User: How does a nanobody grip a surface where glutamates lie beside aromatic rings and exposed loop backbone? Charged groups need partners to replace the water they lose, while rings favor nonpolar cover. The target is BrxC, a monothiol bacilliredoxin from Bacillus subtilis.

Target sequence: MAKQLIQSEEEFKRIAEQEGVFVFLKHSTTCPISQAAFHEFDAFANQHEDVPAYYLQVQEARPLSNFIAETYGVKHESPQIFIIQNGEVKWHTSHSQITEAAIEQHLS

Starting nanobody: QLQLVESGGGLVQAGGSMRLSCAASRNIDDYHVGWHRQAPGKQRELVAKIRDGKTYYADSVKGRFTISRDNTKNTVYLQMNSLKVEDTAVYYCAARESRFSPAYWGQGTQVTVSS

Predicted structure:
């Protein structure tokens, strides 16, 4: 399944109302650490086509980024990835800890 | 404002059972209510969730744990059977008015499963 850019709280609410699991990346396009994390996230999405994968670009979606931090009570980081299952954060990590292997490990 | 108080934790031997209670200071019938746990060195994780009679369980506890509630007492329970050492954690009750509302959290109750 192709990864999908989302930019608004409304878009996020629609995807987050579904049951099951999805992954979500906060990406900073000008940060080398975030570019490395984005590569790992993309590799994960291509390997796991049955897991919905979404991302935002922090500089263009700060209200959404803040909404996510407030909703789940997880301090904002960039890059930052979440595994969300049934309306709650199952796992999150940031910066260089974002790898395809780490996402796979916490998915199940 | 809503207050949540967990109780029922303690020491139990592996294979044993324990029931946790989450007492709410007011009606939470329409809330998304969940039990979370945090083991040493791990992130807090959702264990079980109930809303409108619909339940969810993490794979690690499915078949062993049961979430339920008594609306007449504003209380949500977590029945834990066949306990394993890896179930050792602080267990927290959380409630949200909607999926996108910030959660109210209890203070947590320690569950320790000894071999």
């Amino acid at each position: 399944m192709a990864k999908q850019l989302i930019q608004s709280e409304e878009e996020f609410k629609r995807i987050a109302e579904q049951e099951g699991v999805f992954v979500f990346l906060k990406h900073s396009t000008t940060c080398p650490i975030s570019q490395a994390a984005f590569h790992e996230f993309d590799a994960f999405a291509n390997q796991h086509e049955d897991v919905p994968a979404y991302y935002l670009q922090v500089q263009e979606a700060r209200p959404l980024s803040n909404f996510i931090a407030e909703t789940y009570g997880v301090k904002h980081e960039s890059p930052q990835i979440f595994i969300i299952q049934n309306g709650e954060v199952k796992w999150h990590t940031s910066h260089s800890q974002i790898t395809e292997a780490a996402i796979e490990q916490h998915l199940s | 404002q809503l207050q949540l108080v967990e109780s029922g934790g303690g020491l139990v031997q592996a294979g044993g059972s324990m029931r946790l209670s989450c007492a709410a200071s007011r009606n939470i019938d329409d809330y998304h209510v969940g039990w979370h746990r945090q083991a040493p060195g791990k992130q807090r994780e959702l264990v079980a969730k109930i809303r409108d009679g619909k339940t969810y369980y993490a794979d690690s506890v499915k078949g062993r744990f049961t979430i339920s509630r008594d609306n007449t007492k504003n209380t949500v329970y977590l029945q834990m059977n066949s306990l394993k050492v890896e179930d050792t954690a602080v267990y927290y009750c959380a409630a949200r008015e909607s999926r996108f509302s910030p959660a109210y959290w209890g203070q947590g109750t320690q569950v320790t499963v000894s071999s």

Reply: The site spans the target's helices around Glu17 and Phe67, loops around Glu19 and Asn86, and strand residues including Glu88. Every structure and binding outcome here is computed, not measured. Numbering is sequential along each chain, without an antibody scheme. Each mutant is compared with the parent sequence, the best design so far.

User: The first mutant combines K54S, S98R and F100Y. Lys54 and Ser98 have no lasting contacts, while Phe100 in CDR3 rests against target Phe12, Lys13, Ala16, Glu17 and Phe67. What happens?

Reply: Predicted binding is far stronger, and this becomes the parent sequence. Tyr100 covers target Lys13, Glu17 and Phe67 and keeps a backbone hydrogen bond to Thr71. Binder Arg98 and Lys49 gain salt bridges to target Glu17 and Glu88 respectively, while Ser54 stays unengaged. This mutant alone cannot apportion the credit.

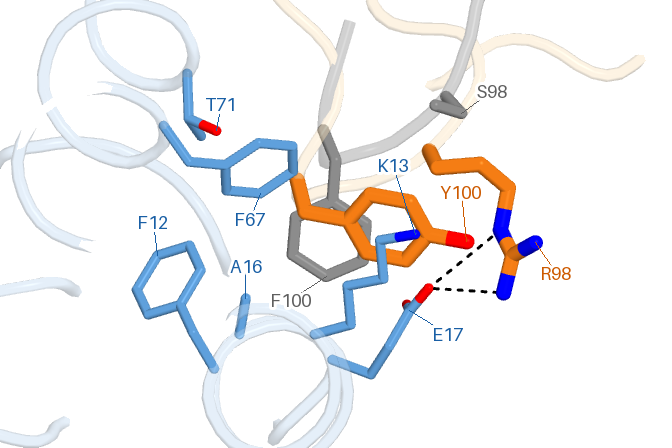
F100Y and S98R, old side chains gray and new orange, with target residues including Lys13, Glu17 and Phe67 in blue. The close-ups each come from a single predicted structure, whose polar contacts are dashed; the text follows the consensus of the predictions, so the two can differ.

User: What about A103H, where the CDR3 alanine just brushes target Thr71?

Reply: It ranks far lower. His103 hydrogen-bonds to target Glu88, but binder His36 loses Glu88 and binder Tyr56 loses target Gln85. The added bulk may disturb the surrounding fit.

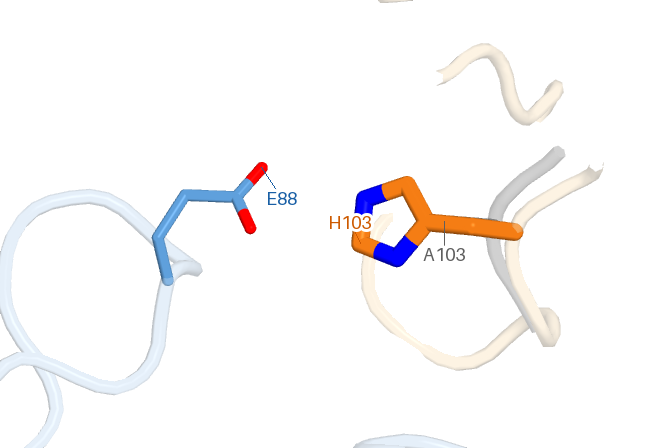
A103H beside target Glu88.

User: And Y100F alone, changing the ring against target Lys13, Glu17 and Phe67?

Reply: Computed binding goes down sharply. Phe100 keeps those partners and adds packing against target Ala16 and Thr71, but binder Lys49 loses its bridge to target Glu88. The hydroxyl evidently matters, although no hydrogen bond from it explains why.

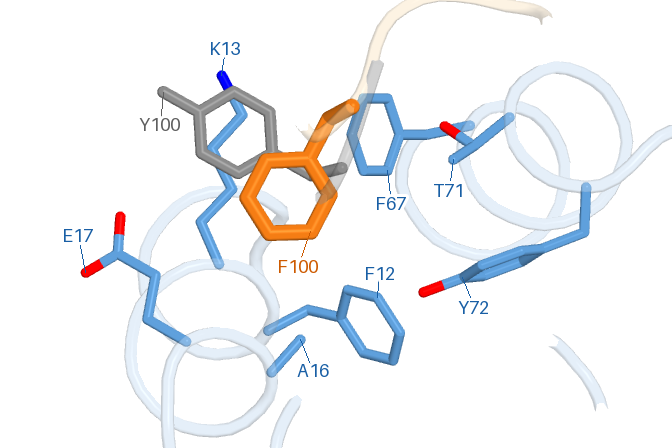
Y100F among target Lys13, Ala16, Glu17, Phe67 and Thr71.

User: Arg99 in CDR3 lies against target Ala16, Glu17, Asn86 and Gly87, bonds to the Glu17 and Gln18 backbone, and pairs with Glu19. What does R99K do?

Reply: Predicted binding is about unchanged, so the parent sequence stays. Lys99 retains the Glu19 salt bridge and the Glu17 backbone bond, which apparently suffices in this background.

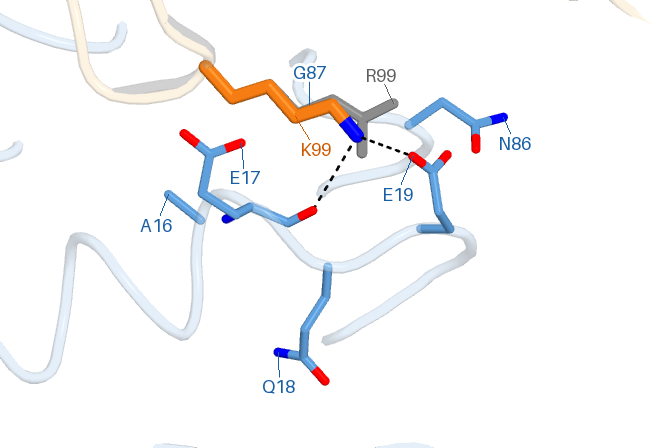
R99K with target Glu17, Gln18, Glu19 and Asn86.

User: How does A103L fare, replacing the alanine near target Thr71?

Reply: It is a far poorer predicted binder. Leu103 only grazes target Thr71 and Glu88, and binder His36 and Tyr56 lose the same contacts as with histidine. Since polar and nonpolar replacements behave alike, size is the likely problem.

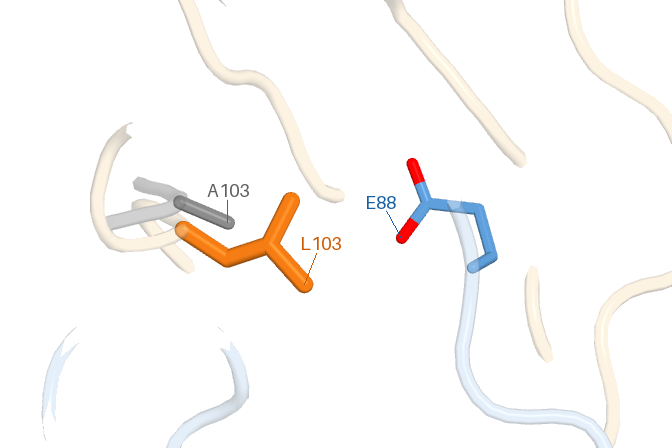
A103L beside target Glu88.

User: Consider Y56L, R98H and S101T. Tyr56 in CDR2 contacts target Gln85 and Asn86, Arg98 pairs with target Glu17, and Ser101 skims target Thr71.

Reply: This mutant is predicted to bind worse. Leu56 keeps Asn86 but loses the Gln85 hydrogen bond, His98 hardly reaches Glu17, and Thr101 still skims Thr71. Packing around target Glu88 also thins. Any of the swaps could contribute.

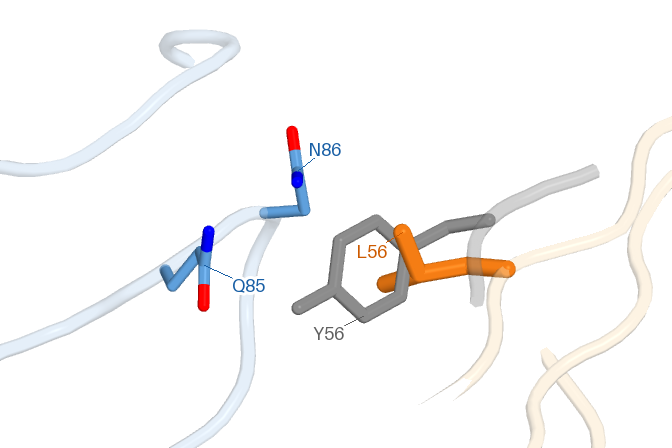
Y56L with target Gln85 and Asn86.

User: What of D29Y, H32Y and Y100F? Asp29 and His32 in CDR1 have no regular partners, whereas Tyr100 covers the target's helical patch.

Reply: Predicted binding is much weaker, and the nanobody cannot be placed reliably. Y100F is already unfavorable alone, but the CDR1 swaps may add to the cost.

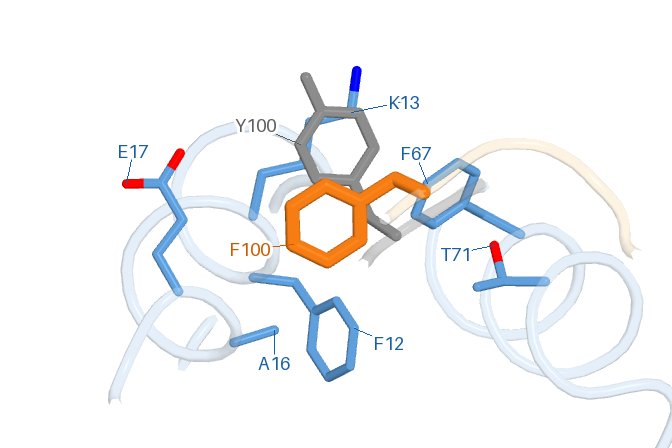
Y100F with target Phe12, Lys13, Glu17 and Phe67.

User: Does R98K matter, given the arginine's salt bridge to target Glu17?

Reply: It ranks about level and is not kept. Lys98 holds no persistent contact, suggesting that this bridge contributes little.

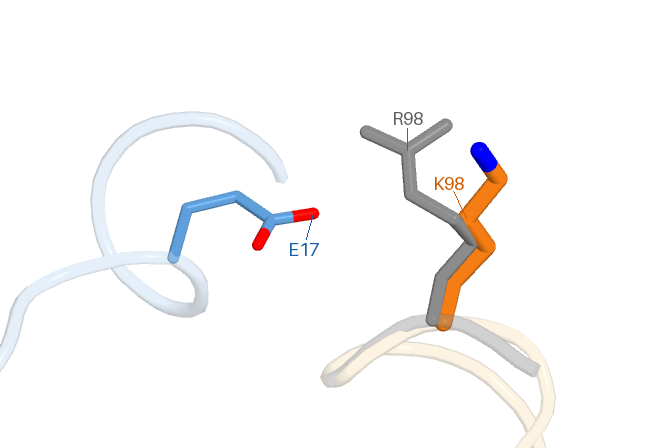
R98K near target Glu17.

User: Take R96Q, Y100D and P102H, all in CDR3. Arg96 pairs with target Glu88 and bonds to the Thr71 backbone, Tyr100 covers the helical patch, and Pro102 brushes target Glu70 and Thr71.

Reply: Computed binding goes down steeply, leaving no dependable arrangement of the complex. Removing a cation and a ring while adding an acid plausibly suits this glutamate-rich site poorly, though the effects cannot be separated.

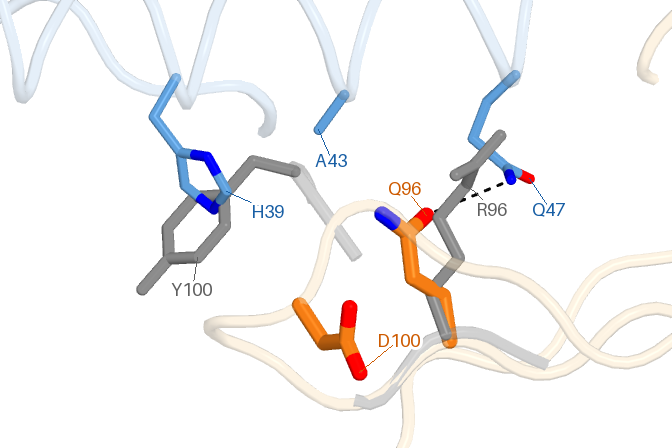
Y100D and R96Q, with the old binder overlaid on the new pose, near target His39, Ala43 and Gln47.

User: And S101G, where the serine lightly touches target Thr71?

Reply: That ranks far lower. The Gly101 backbone bonds to Thr71, but the nanobody shifts: its framework Leu46 moves from target Glu88 to Gly73, and its Gln43 loses a bond to the target's His92 backbone. Glycine's flexibility may let CDR3 settle differently.

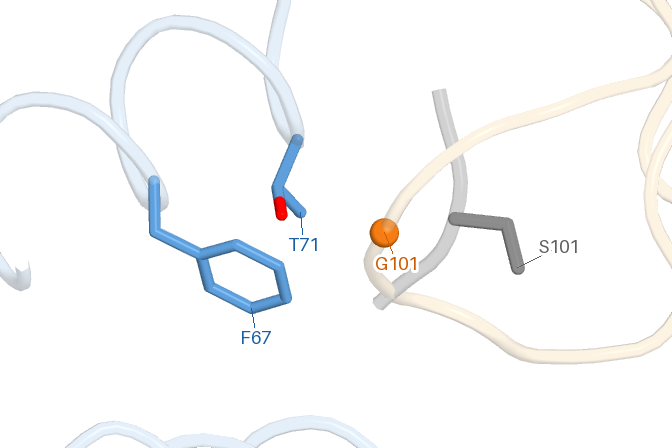
S101G with target Phe67 and Thr71.

User: Arg51 in CDR2 has no stable target contact. What follows from R51E?

Reply: It is a slightly better predicted binder and becomes the parent sequence. Glu51 merely grazes target Asn86, and binder Lys49 loses its bridge to target Glu88, so the contacts do not explain the small gain.

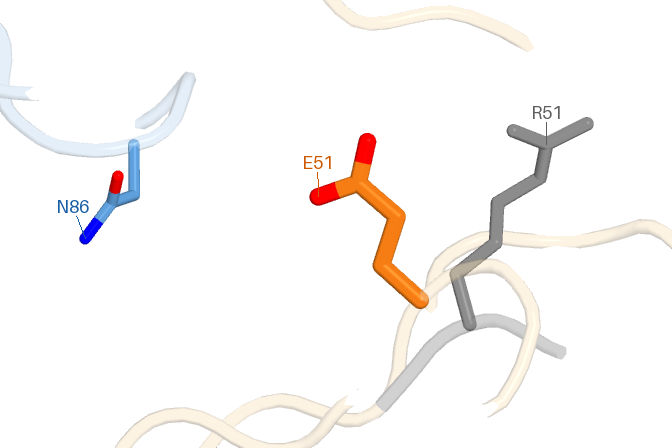
R51E near target Asn86.

User: What about D30N, at a CDR1 aspartate without a target partner?

Reply: Computed binding holds steady, and the swap is not carried forward. Asn30 is likewise unengaged, consistent with a position outside the interface.

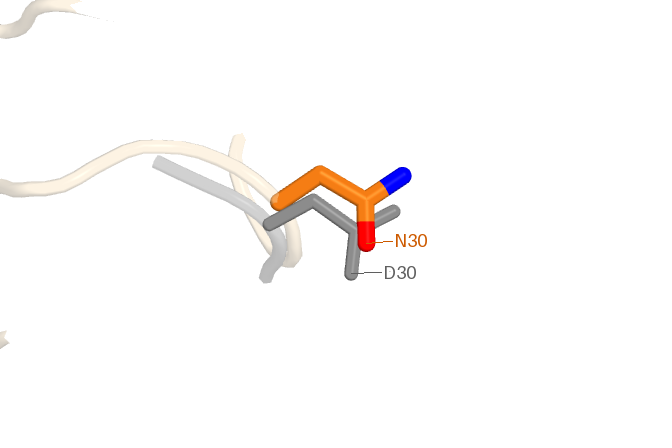
D30N, with no target residue close enough to draw.

User: R99Y replaces the arginine that pairs with target Glu19 and bonds to the Gln18 backbone. How does it compare?

Reply: Predicted binding is weaker. Tyr99 preserves the packing against target Ala16, Glu17, Asn86 and Gly87, but neither polar interaction. Filling the space seems insufficient without the positive charge.

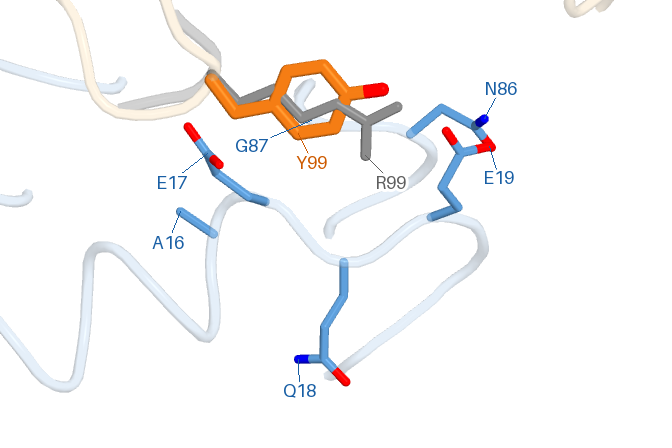
R99Y with target Ala16, Glu17, Glu19, Asn86 and Gly87.

User: And R98S, at the arginine bridging to target Glu17?

Reply: Computed binding goes up, making this the parent sequence. Ser98 has no lasting contact, while binder Lys49 regains its bridge to target Glu88 and binder Glu51 sits near the like-charged target Glu19. The Glu17 bridge again looks dispensable, and a small residue may let neighboring contacts settle better.

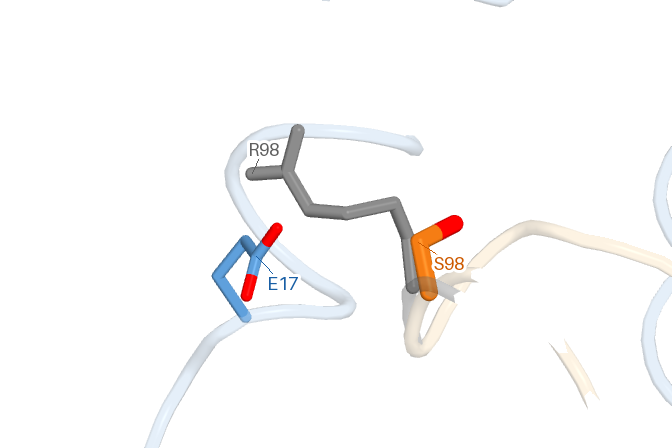
R98S near target Glu17.

User: Binder Tyr56 now hydrogen-bonds to target Glu19 and leans on Asn86. What does Y56N do?

Reply: The ranking hardly moves, and tyrosine stays. Asn56 loses the bond and scarcely meets Asn86, but binder Glu51 is no longer close to target Glu19. Less repulsion might offset the lost contacts.

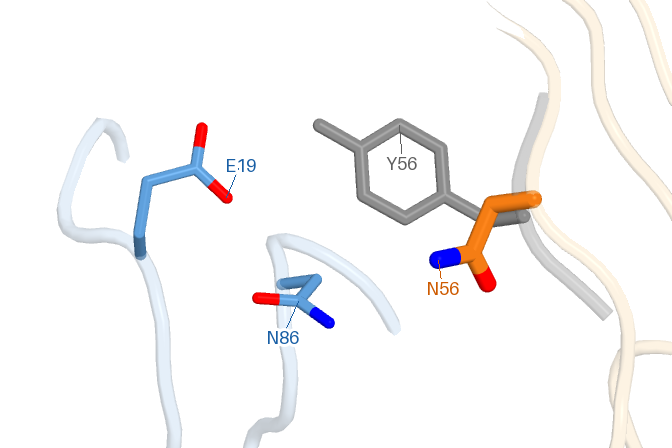
Y56N with target Glu19 and Asn86.

User: How about Y100E, at the ring covering target Lys13, Glu17 and Phe67?

Reply: It is predicted to bind far worse, with no trustworthy placement. A carboxylate probably cannot replace the ring's broad packing surface, and Glu17 may repel it.

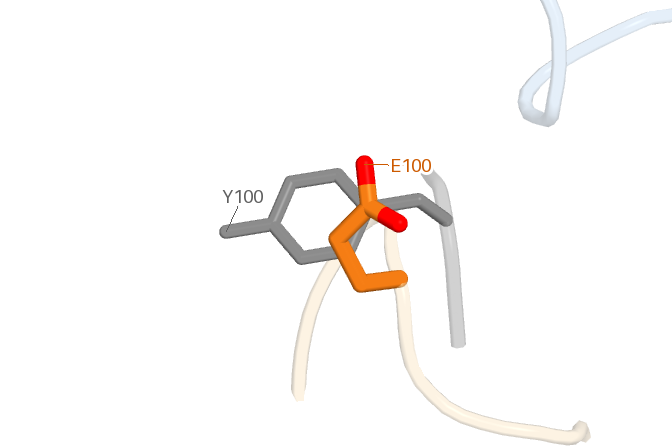
Y100E, with the old binder overlaid on the new pose and no target residue near enough to draw.

User: What does R99K do in the current parent sequence, where arginine engages target Glu19 and the Glu17 and Gln18 backbone?

Reply: Here it ranks far lower. Lys99 keeps some packing but loses the salt bridge and backbone bonds, and binder Tyr56 lets go of target Glu19. The earlier parent sequence had Arg51 and Arg98, so tolerance for lysine apparently depends on one or both of those positions.

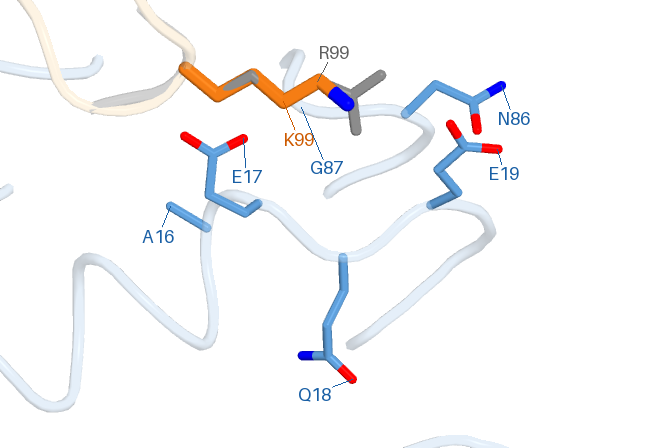
R99K among target Ala16, Glu17, Gln18, Glu19 and Gly87.

User: Consider K49S, R96Y and R99L. Lys49 in CDR2 and Arg96 pair with target Glu88, Arg99 pairs with target Glu19, and each also bonds to target backbone.

Reply: This is a much poorer predicted binder, and its position on the target is uncertain. Losing these cations together probably leaves the glutamates uncompensated, though no single swap can be blamed.

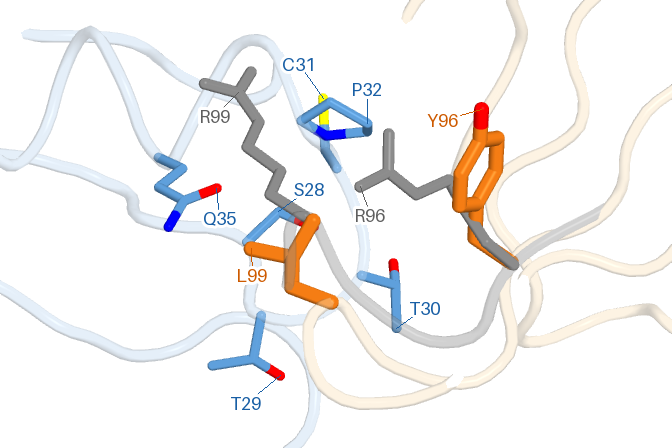
R99L and R96Y, with the old binder overlaid on the new pose, near target Ser28 through Pro32 and Gln35.

User: What about I28E, Y56F and Y100F? Ile28 in CDR1 has no steady partner, Tyr56 meets target Glu19 and Asn86, and Tyr100 covers target Lys13, Glu17 and Phe67.

Reply: Predicted binding is weaker. Phe56 cannot hydrogen-bond to Glu19, Phe100 loses Glu17, and Glu28 stays unengaged. Binder Lys49 also loses its bridge to target Glu88, echoing Y100F alone, although the other swaps may share responsibility.

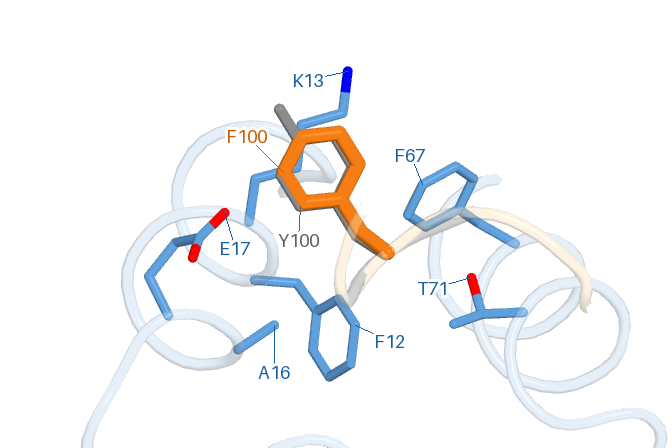
Y100F with target Lys13, Glu17, Phe67 and Thr71.

User: Which design ranks highest overall?

Reply: The one carrying R51E, K54S and F100Y, with position 98 back to serine. It is predicted to bind far better than the start, and its interface is modelled with confidence.

Final sequence: QLQLVESGGGLVQAGGSMRLSCAASRNIDDYHVGWHRQAPGKQRELVAKIEDGSTYYADSVKGRFTISRDNTKNTVYLQMNSLKVEDTAVYYCAARESRYSPAYWGQGTQVTVSS

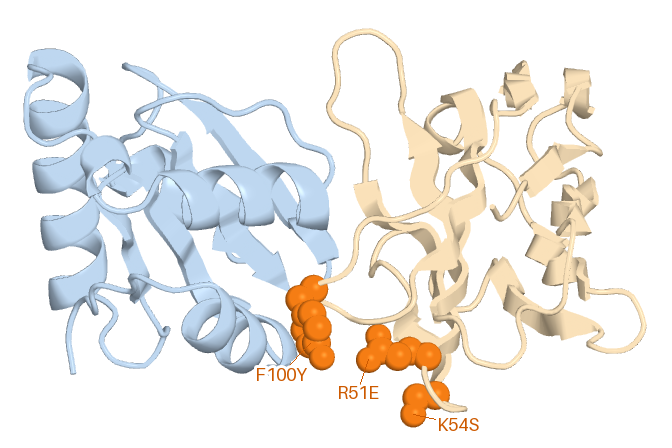
The whole final complex, target pale blue and binder pale orange, with side chains that differ from the start as orange spheres.

User: So what does this target want from a binder?

Reply: The predictions favor tyrosine at binder position 100, lying across target Lys13, Glu17 and Phe67. They also favor cations that reach both a glutamate and nearby backbone: Arg99 at target Glu19, and probably Lys49 and Arg96 at target Glu88, though those two are changed only alongside other swaps. Framework Gln43 and Leu46 add contacts with target His92 and Glu88, but their importance is untested.

Positive charge is not favored everywhere, since serine outranks arginine at binder position 98 and glutamate does so slightly at 51. Position 56 accepts tyrosine or asparagine. The predictions argue against phenylalanine or an acid at 100, replacing Arg99, glycine in place of Ser101, and bulky side chains in place of Ala103.